# Designing a nanobody against a Dialister bacteriocin immunity protein

Target, a bacteriocin immunity protein from Dialister: MDSGMYTEREMQCVKEGMGAVRSVLSGTDTEAKRRLLFYLDWYMDPYYKQDISGIKNDLKEILEKVAVSPEEEDIIDEALHLLEGYTDPPYPILAAYWGNLSEKHKPKALYLLQGAG

Starting nanobody, numbered sequentially along its chain: QVQLVETGGGLVQPGGSLRLSCTASGFPFSKAIMNWVRQAPGKGLEWLSGISSSGSFTYYADSVKGRFTISRDNAKNTLYLQMNSLQPDDTAVYFCARGPGGGLDLRGGYWGQGTQVTVSS

This is the structural model for those sequences.
Amino acid sequence: MDSGMYTEREMQCVKEGMGAVRSVLSGTDTEAKRRLLFYLDWYMDPYYKQDISGIKNDLKEILEKVAVSPEEEDIIDEALHLLEGYTDPPYPILAAYWGNLSEKHKPKALYLLQGAG
Amino acid sequence: QVQLVETGGGLVQPGGSLRLSCTASGFPFSKAIMNWVRQAPGKGLEWLSGISSSGSFTYYADSVKGRFTISRDNAKNTLYLQMNSLQPDDTAVYFCARGPGGGLDLRGGYWGQGTQVTVSS
Repeated sequence: MDSGMYTEREMQCVKEGMGAVRSVLSGTDTEAKRRLLFYLDWYMDPYYKQDISGIKNDLKEILEKVAVSPEEEDIIDEALHLLEGYTDPPYPILAAYWGNLSEKHKPKALYLLQGAG
Repeated sequence: QVQLVETGGGLVQPGGSLRLSCTASGFPFSKAIMNWVRQAPGKGLEWLSGISSSGSFTYYADSVKGRFTISRDNAKNTLYLQMNSLQPDDTAVYFCARGPGGGLDLRGGYWGQGTQVTVSS
């Protein structure tokens, strides 16, 4: 029974490396994606002082791919929000594929592409 | 200066409802994971619910799942907790907090003064 926002499984996934993160976020288990994105929301936040400098570019690429993929709207919301809050331009994948986004999400994507991030 | 102000508590009968609010200032609220925790008389802190910075993901402790609903309005820097089907053992001071959630390890967060919820017939 799940009694919290995320488990040790998400922490282990990030510890195993960006290949494991990509595997979860490109997979078919939607709840696993939500849990991992929620874990990343705190992990990437500089307020908590995790050193992500070595993986930040990989995380950015992964989040861009999620944002332009046929995912549930809440997953796309979170990916765009993490890009805005914790990464910096440029966003080449978002730039190439932002037309895939719904009308709801296009304004945030455009905001990011204009260098606001 | 970081400030969290909880409101909306009060006295309610068993089976009743309350909606708590938490107004935040002094940090980028829209980029922060937020949580509700409570402390019953003579007890430690109990984590109740957490919400992602966008508001899209929510999680609940088993003790409140199905009865409580967390939400946020990032334009108003406000966090909410809708509490339904309240029981006497929900009596506590309720706090909002910035932090990773998933327990009582809320590093670096400020908590406000809290708001008292009393469930009594």

All structures and binding outcomes here are computational predictions, and none has been measured.

## The CDR loops and the target's polar side chains

Mutant 1 combines S30->D in the binder's CDR1 with R98->Y in CDR3. The S30 backbone hydrogen-bonds to target H81, while R98 forms a salt bridge with target D45 and rests against Y47. True or false: the mutant is predicted to bind less well than the starting design.

Result: True. No reliable bound structure emerges. Tyrosine cannot replace the salt bridge, a plausible cause, though either change could contribute.

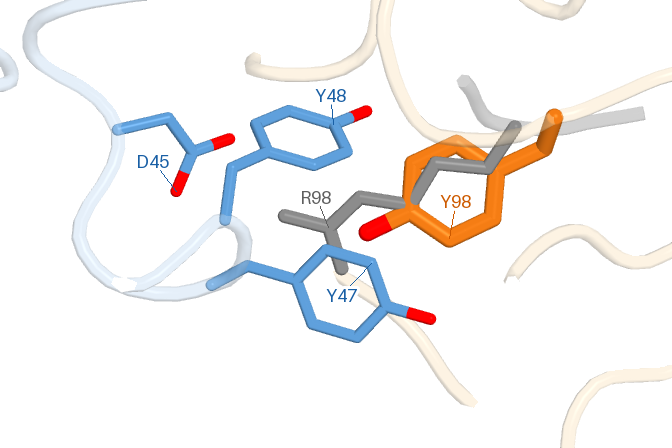
Binder change R98->Y beside target D45, Y47 and Y48, with the old side chain gray, the new one orange and target residues blue. Dashes in these pictures mark polar contacts in a single prediction; the description keeps to bonds found in a majority of the models.

Mutant 2 carries S52->G and G101->F. In CDR2, S52 contacts target F38 and hydrogen-bonds to E78; in CDR3, G101 only grazes target M5 and Y6. Is the predicted effect on affinity enhancing, neutral or detrimental?

Result: Detrimental. The binder's placement is uncertain. Glycine lacks the hydroxyl available to target E78, which may matter, as may the added bulk at 101.

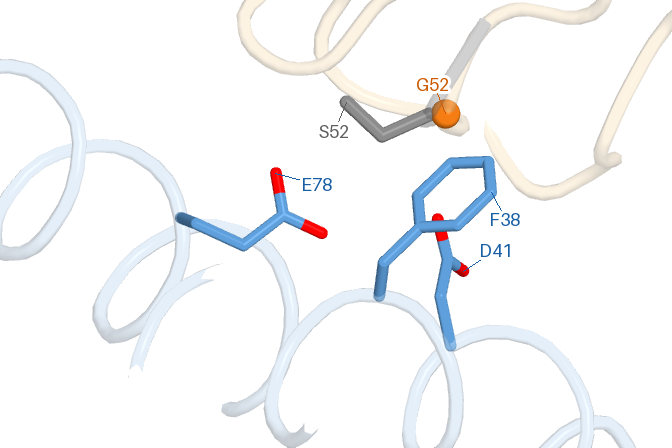
Binder change S52->G with target F38, D41 and E78.

Mutant 3 pairs S53->Y with G109->D. Binder S53 hydrogen-bonds to target D41 and H81, and G109, in CDR3, brushes target Y47. Is it expected to bind more tightly than the starting design?

Result: No, predicted binding is weaker, and the new contacts cannot be assigned. Tyrosine may be too large for the serine's polar niche, although the aspartate could also be responsible.

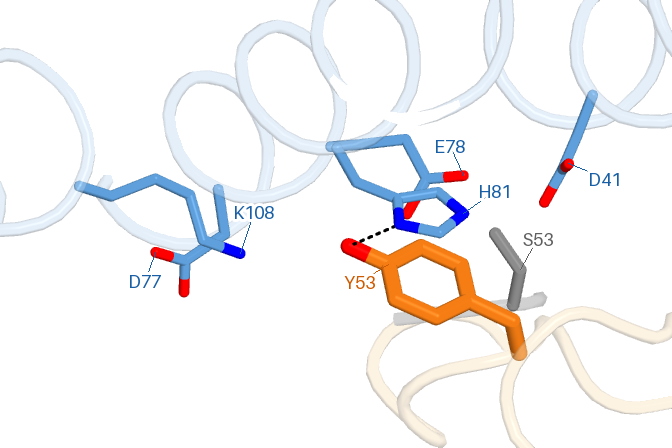
Binder change S53->Y among target D41, D77, E78 and H81.

Mutant 4 makes I51->M and G109->K. Binder I51, in CDR2, has only marginal contact with target M5 and F38, as G109 does with target Y47. Is this predicted to strengthen or weaken binding?

Result: It is predicted to weaken it, leaving no dependable model of the complex. The sparse original contacts do not explain why. The starting sequence remains the best design so far.

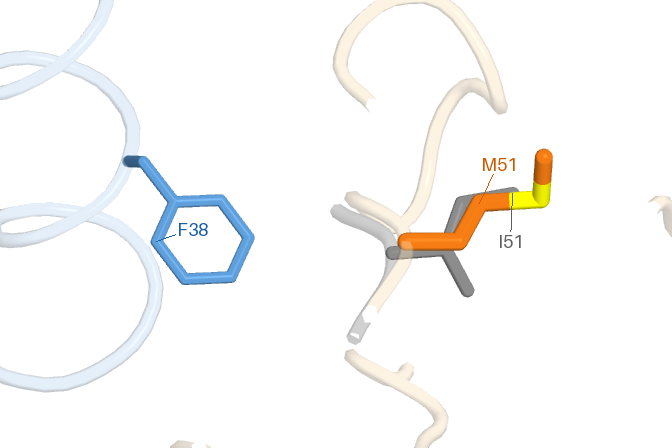
Binder change I51->M near target F38.

## Around the target's N-terminal segment

Mutant 5 alters CDR3 with P100->A and G103->P. Binder P100 lies against target W42 and Y48 and makes a backbone hydrogen bond to Y6; G103 has no consistent partner. True or false: modelled binding falls below that of the best design so far.

Result: False. Predicted binding improves, and both changes are carried forward. A100 only skims target Y47 and Y48, but P103 now sits against target Y6 and W42. Binder L104 reaches target M5, and the binder's G99 backbone switches its hydrogen bond from target Y48 to Y47. Proline restricts the backbone, so moving it may reshape the loop favorably, but neither change can be credited alone.

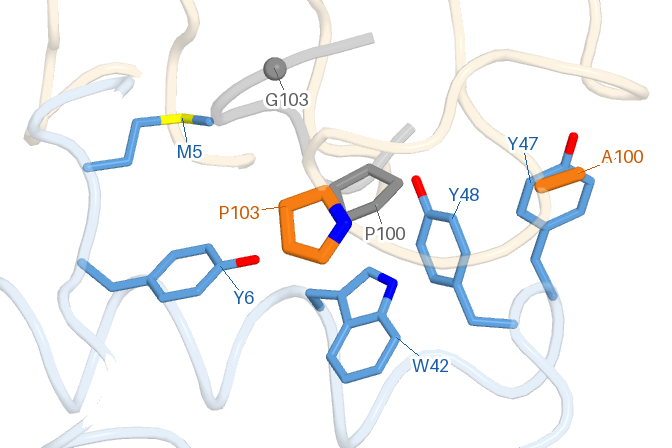
Binder changes P100->A and G103->P, with the old binder overlaid on the new pose, near target M5, Y6, W42, Y47 and Y48.

Mutant 6 introduces Y59->N and G109->E. Binder Y59, in CDR2, contacts target G4, M5 and F38, while G109 lies at the fringe of target Y47. How should the computed effect on affinity be classified: enhancing, neutral or detrimental?

Result: Detrimental. The binder shifts. N59 hydrogen-bonds to the target's G4 backbone and keeps M5 but loses F38, while E109 remains peripheral. Elsewhere, some new packing appears, but hydrogen bonds from binder S56 and G99 disappear. Losing the ring beside target F38 is a plausible cause, though the glutamate's part is unknown.

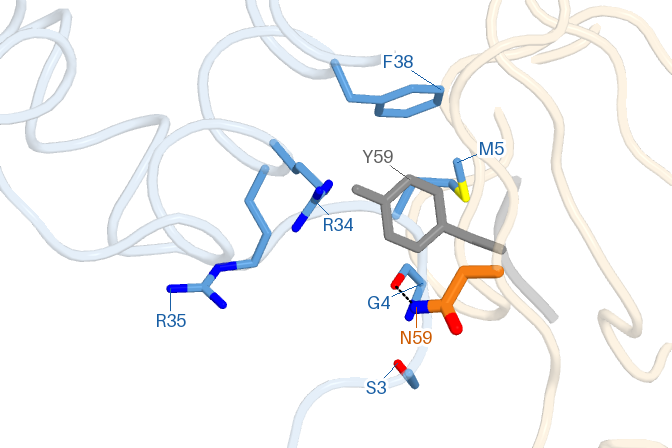
Binder change Y59->N with target G4, M5, R34, R35 and F38.

## The target's acidic residues and the F38 patch

Mutant 7 has the single change S56->E. This CDR2 serine touches target D74 and hydrogen-bonds to D77. Does the mutant bind more tightly in the model than the best design so far?

Result: No, modelled binding is weaker. E56 contacts both aspartates, bringing its negative charge close to target D77. Hydrogen bonds from binder S30 to target H81 and from binder S52 to target E78 are lost. Charge repulsion probably unsettles the surrounding interface.

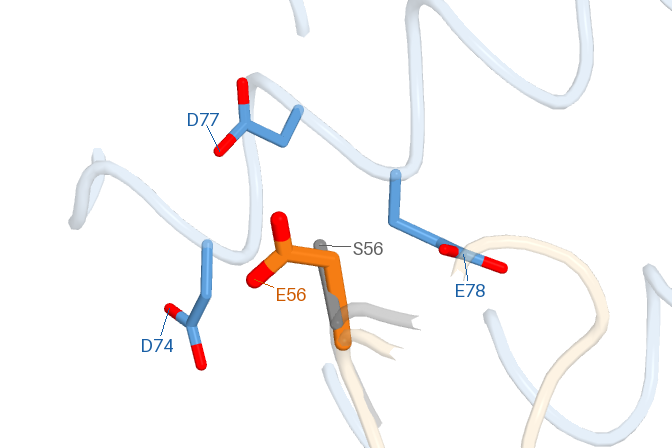
Binder change S56->E facing target D74, D77 and E78.

Mutant 8 makes R98->F alone, replacing the arginine that pairs with target D45 and leans on Y47. Should predicted binding strengthen or weaken?

Result: It is predicted to weaken greatly, with no trustworthy bound arrangement. Phenylalanine could in principle stack on a tyrosine, but it offers an aspartate no opposite charge. Together with mutant 1, this suggests that the salt bridge matters.

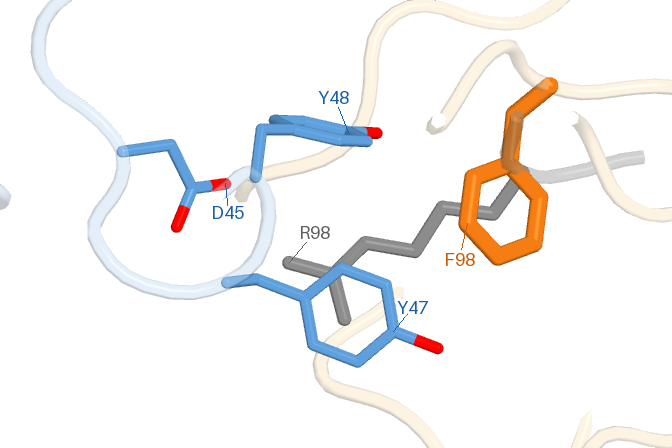
Binder change R98->F beside target D45, Y47 and Y48.

Mutant 9 combines S54->D and F57->A in CDR2. S54 hydrogen-bonds to target E78 and touches H81. F57 covers a patch formed by target R34, L37, F38, D74, I75 and E78. True or false: the mutant is expected to bind less well than the best design so far.

Result: True, by a large margin, and the binder cannot be placed with confidence. Aspartate may repel target E78, while alanine would leave much of the patch uncovered. Either could account for the loss.

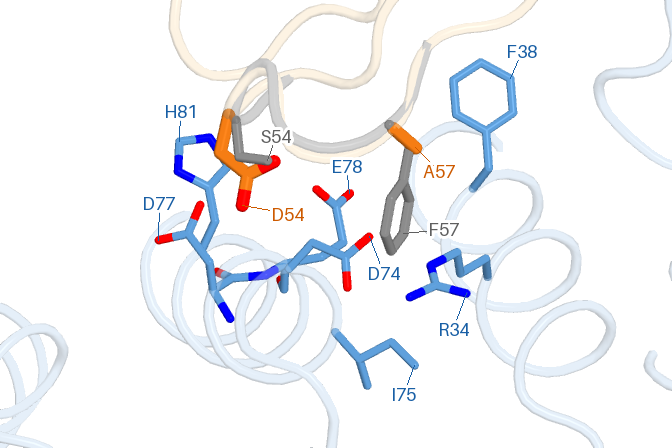
Binder changes F57->A and S54->D, overlaid on the earlier design's pose, with target R34, F38, D74, E78 and H81.

Mutant 10 carries F57->D and Y110->N. Binder F57 occupies that same patch, and Y110, in CDR3, rests against target Y47. Is the expected effect on affinity enhancing, neutral or detrimental?

Result: Strongly detrimental. No convincing complex is predicted. Both changes remove aromatic packing, and D57 would put a negative charge near target D74 and E78, so several penalties may add up.

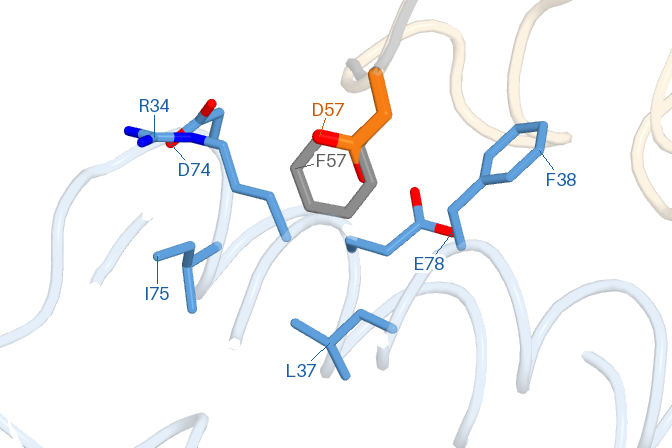
Binder change F57->D, overlaid on the earlier design's pose, among target L37, F38, D74 and E78.

Mutant 11 pairs S52->R with F57->I. Both original residues touch target F38 and E78, with S52 reaching the glutamate through a hydrogen bond. Is it predicted to bind more tightly than the best design so far?

Result: No, predicted binding is far weaker, and its geometry is unresolved. Arginine might seem suited to an acidic surface, but it may not fit where serine does. The branched isoleucine could also contribute.

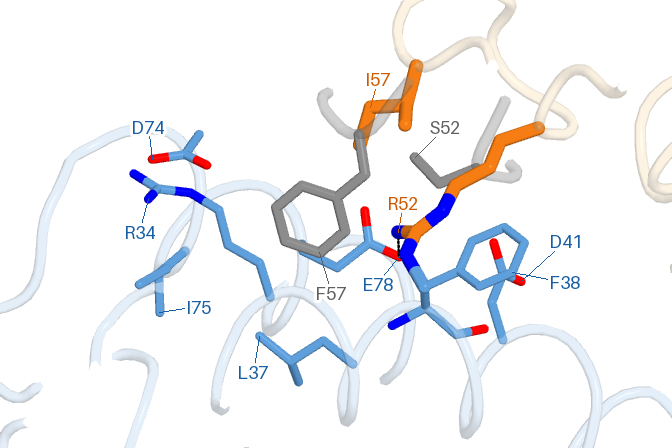
Binder changes S52->R and F57->I with target L37, F38, D41 and E78.

Mutant 12 makes S52->T and F57->W, again replacing the serine bonded to target E78 and the ring lying over target L37 and F38. Are these changes predicted to strengthen or weaken binding?

Result: They are predicted to weaken it sharply, and no reliable contacts can be read. A hydroxyl and an aromatic ring both survive, yet each side chain grows, suggesting limited room at one or both positions.

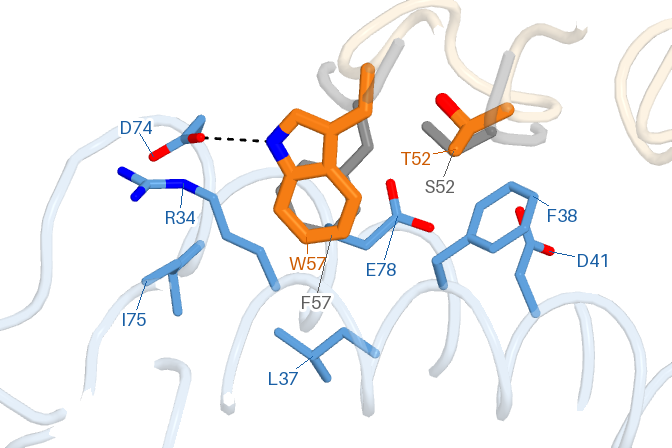
Binder changes F57->W and S52->T with target R34, L37, F38 and E78.

Mutant 13 introduces F57->L and G101->R. Binder F57 spans the patch around target F38, while G101 now just brushes target W42. True or false: computed binding is poorer than for the best design so far.

Result: False. Computed binding is better, and both changes are kept. L57 retains the ring's partners except target I75, and R101 only grazes target W42 and Y48. Binder S56 gains packing against target D77, and binder Y59 gains a hydrogen bond to target E31. Leucine may cover the patch while letting its neighbors settle, and arginine may complement the target's negative charge; their contributions cannot be separated.

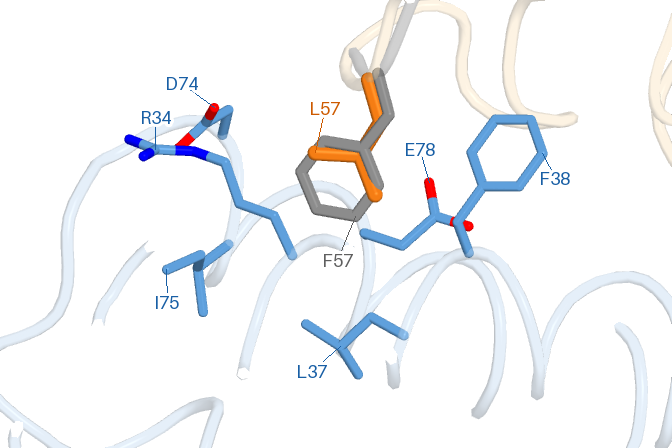
Binder change F57->L against target R34, L37, F38, D74, I75 and E78.

## The middle of CDR3 and the CDR2 face

Mutant 14 makes P103->L, replacing the proline that sits against target Y6 and W42. Is the modelled effect on affinity enhancing, neutral or detrimental?

Result: Neutral, so the best design so far keeps proline. L103 has only a glancing contact with target D2, and binder L104 loses target M5. These losses do not explain the unchanged outcome, but they suggest that the proline's packing is dispensable in this design.

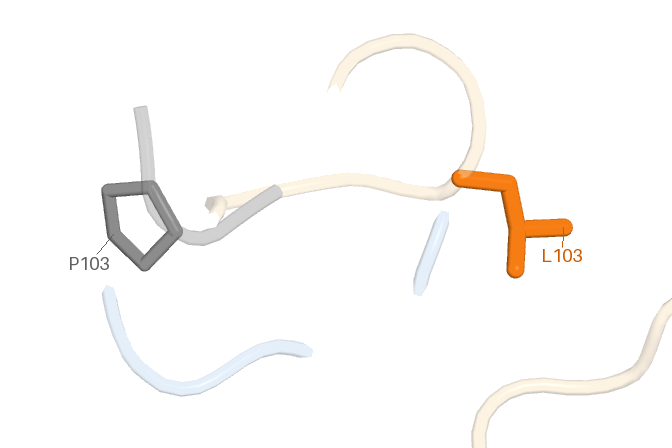
Binder change P103->L, with the old binder overlaid on the new pose and no target residue near enough to draw.

Mutant 15 has only S54->Q. The serine hydrogen-bonds to target E78 and nestles against both E78 and H81. Is tighter binding expected than with the best design so far?

Result: No, expected binding is much weaker, with no well-defined complex. Glutamine can also form hydrogen bonds, so its length is the likely problem. The aspartate in mutant 9 may likewise have been too large.

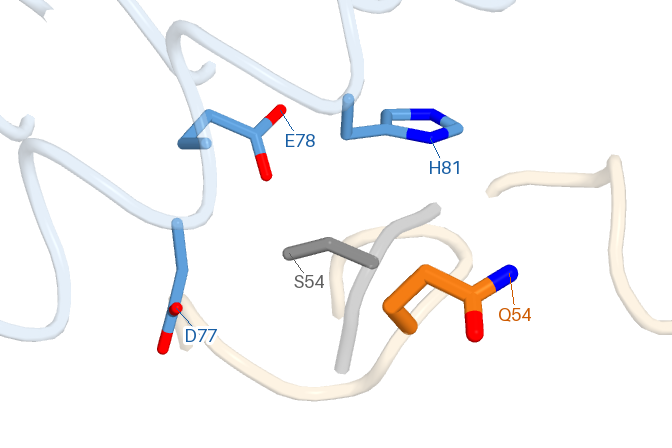
Binder change S54->Q near target D77, E78 and H81.

Mutant 16 makes Y59->F. The tyrosine contacts target G4, M5 and F38 and hydrogen-bonds to E31. Is removing its hydroxyl predicted to strengthen or weaken binding?

Result: It is predicted to strengthen it, and the change is carried forward. F59 lies against target R34, R35 and F38. Binder R98 gains a hydrogen bond to target Y48, and binder L104 gains contact with target T7. The less polar ring probably suits target F38 and the arginines' hydrocarbon stems well enough to outweigh the lost hydrogen bond.

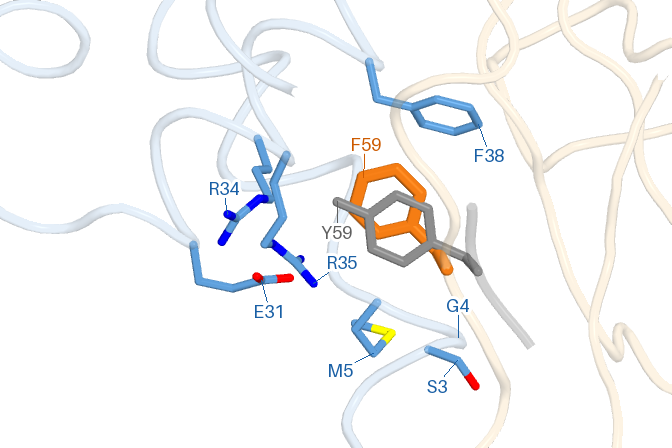
Binder change Y59->F with target M5, E31, R34, R35 and F38.

Mutant 17 combines F59->V and P103->W. Binder F59 meets target R34, R35 and F38, and P103 now contacts target T7, F38, Y39 and W42. True or false: the mutant is predicted to bind less well than the best design so far.

Result: True, far less well. V59 keeps the same partners, but W103 leaves the aromatic cluster for target S3 and the binder shifts. Despite some new contacts, hydrogen bonds from binder S30, K31 and S54 to target H81, Y86 and E78, respectively, are lost. Tryptophan's bulk may displace the binder, though the smaller valine may share responsibility.

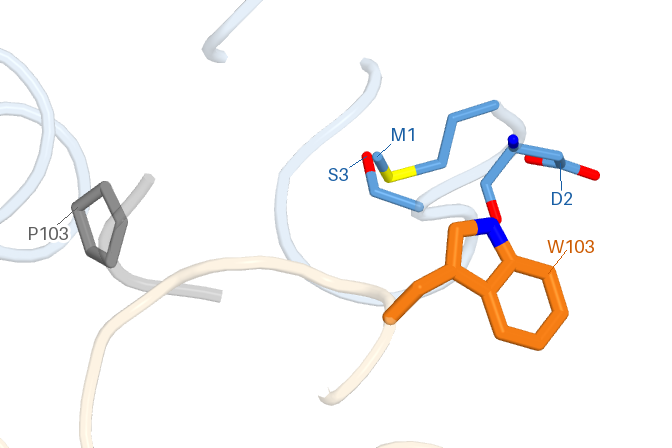
Binder change P103->W, with the old binder overlaid on the new pose, near target M1, D2 and S3.

## The whole interface

The best design overall is mutant 16, carrying F57->L, Y59->F, P100->A, G101->R and G103->P. Its interface is modelled with confidence, and it is predicted to bind far better than the starting nanobody.

Its sequence: QVQLVETGGGLVQPGGSLRLSCTASGFPFSKAIMNWVRQAPGKGLEWLSGISSSGSLTFYADSVKGRFTISRDNAKNTLYLQMNSLQPDDTAVYFCARGARGPLDLRGGYWGQGTQVTVSS

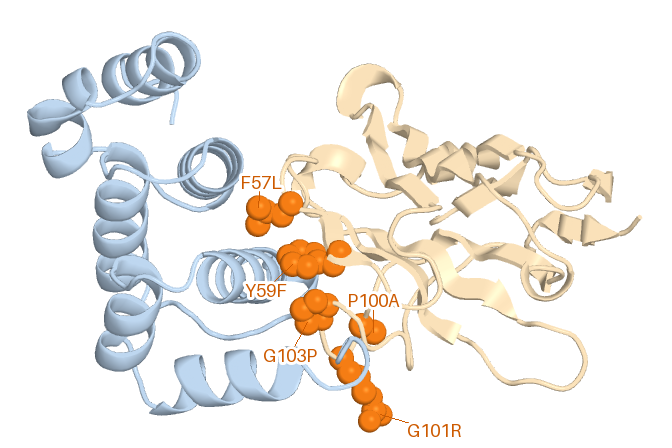
The final complex, with the target pale blue, the binder pale orange and side chains that differ from the start as orange spheres.

The predictions favor small, neutral hydrogen-bonding side chains in CDR2: binder S52, S53, S54 and S56, facing target D41, D77, E78 and H81. They also favor a positive charge at binder 98, where arginine pairs with target D45. The backbone of binder S30 and K31 adds hydrogen bonds to target H81 and Y86, and binder Y110 meets target Y47.

Around target L37, F38 and W42, the favored design offers nonpolar side chains: I33, a medium-sized leucine at 57, a phenyl ring at 59, and P103 and L104 in CDR3. Of the changes kept, only Y59->F is shown to help on its own.

The predictions argue most directly against a negative charge at binder 56, a longer side chain at 54 and an aromatic replacement for R98. Paired changes also suggest avoiding extra bulk at 52 or 53, very small, very large or acidic residues at 57, loss of the ring at 59, and tryptophan at 103.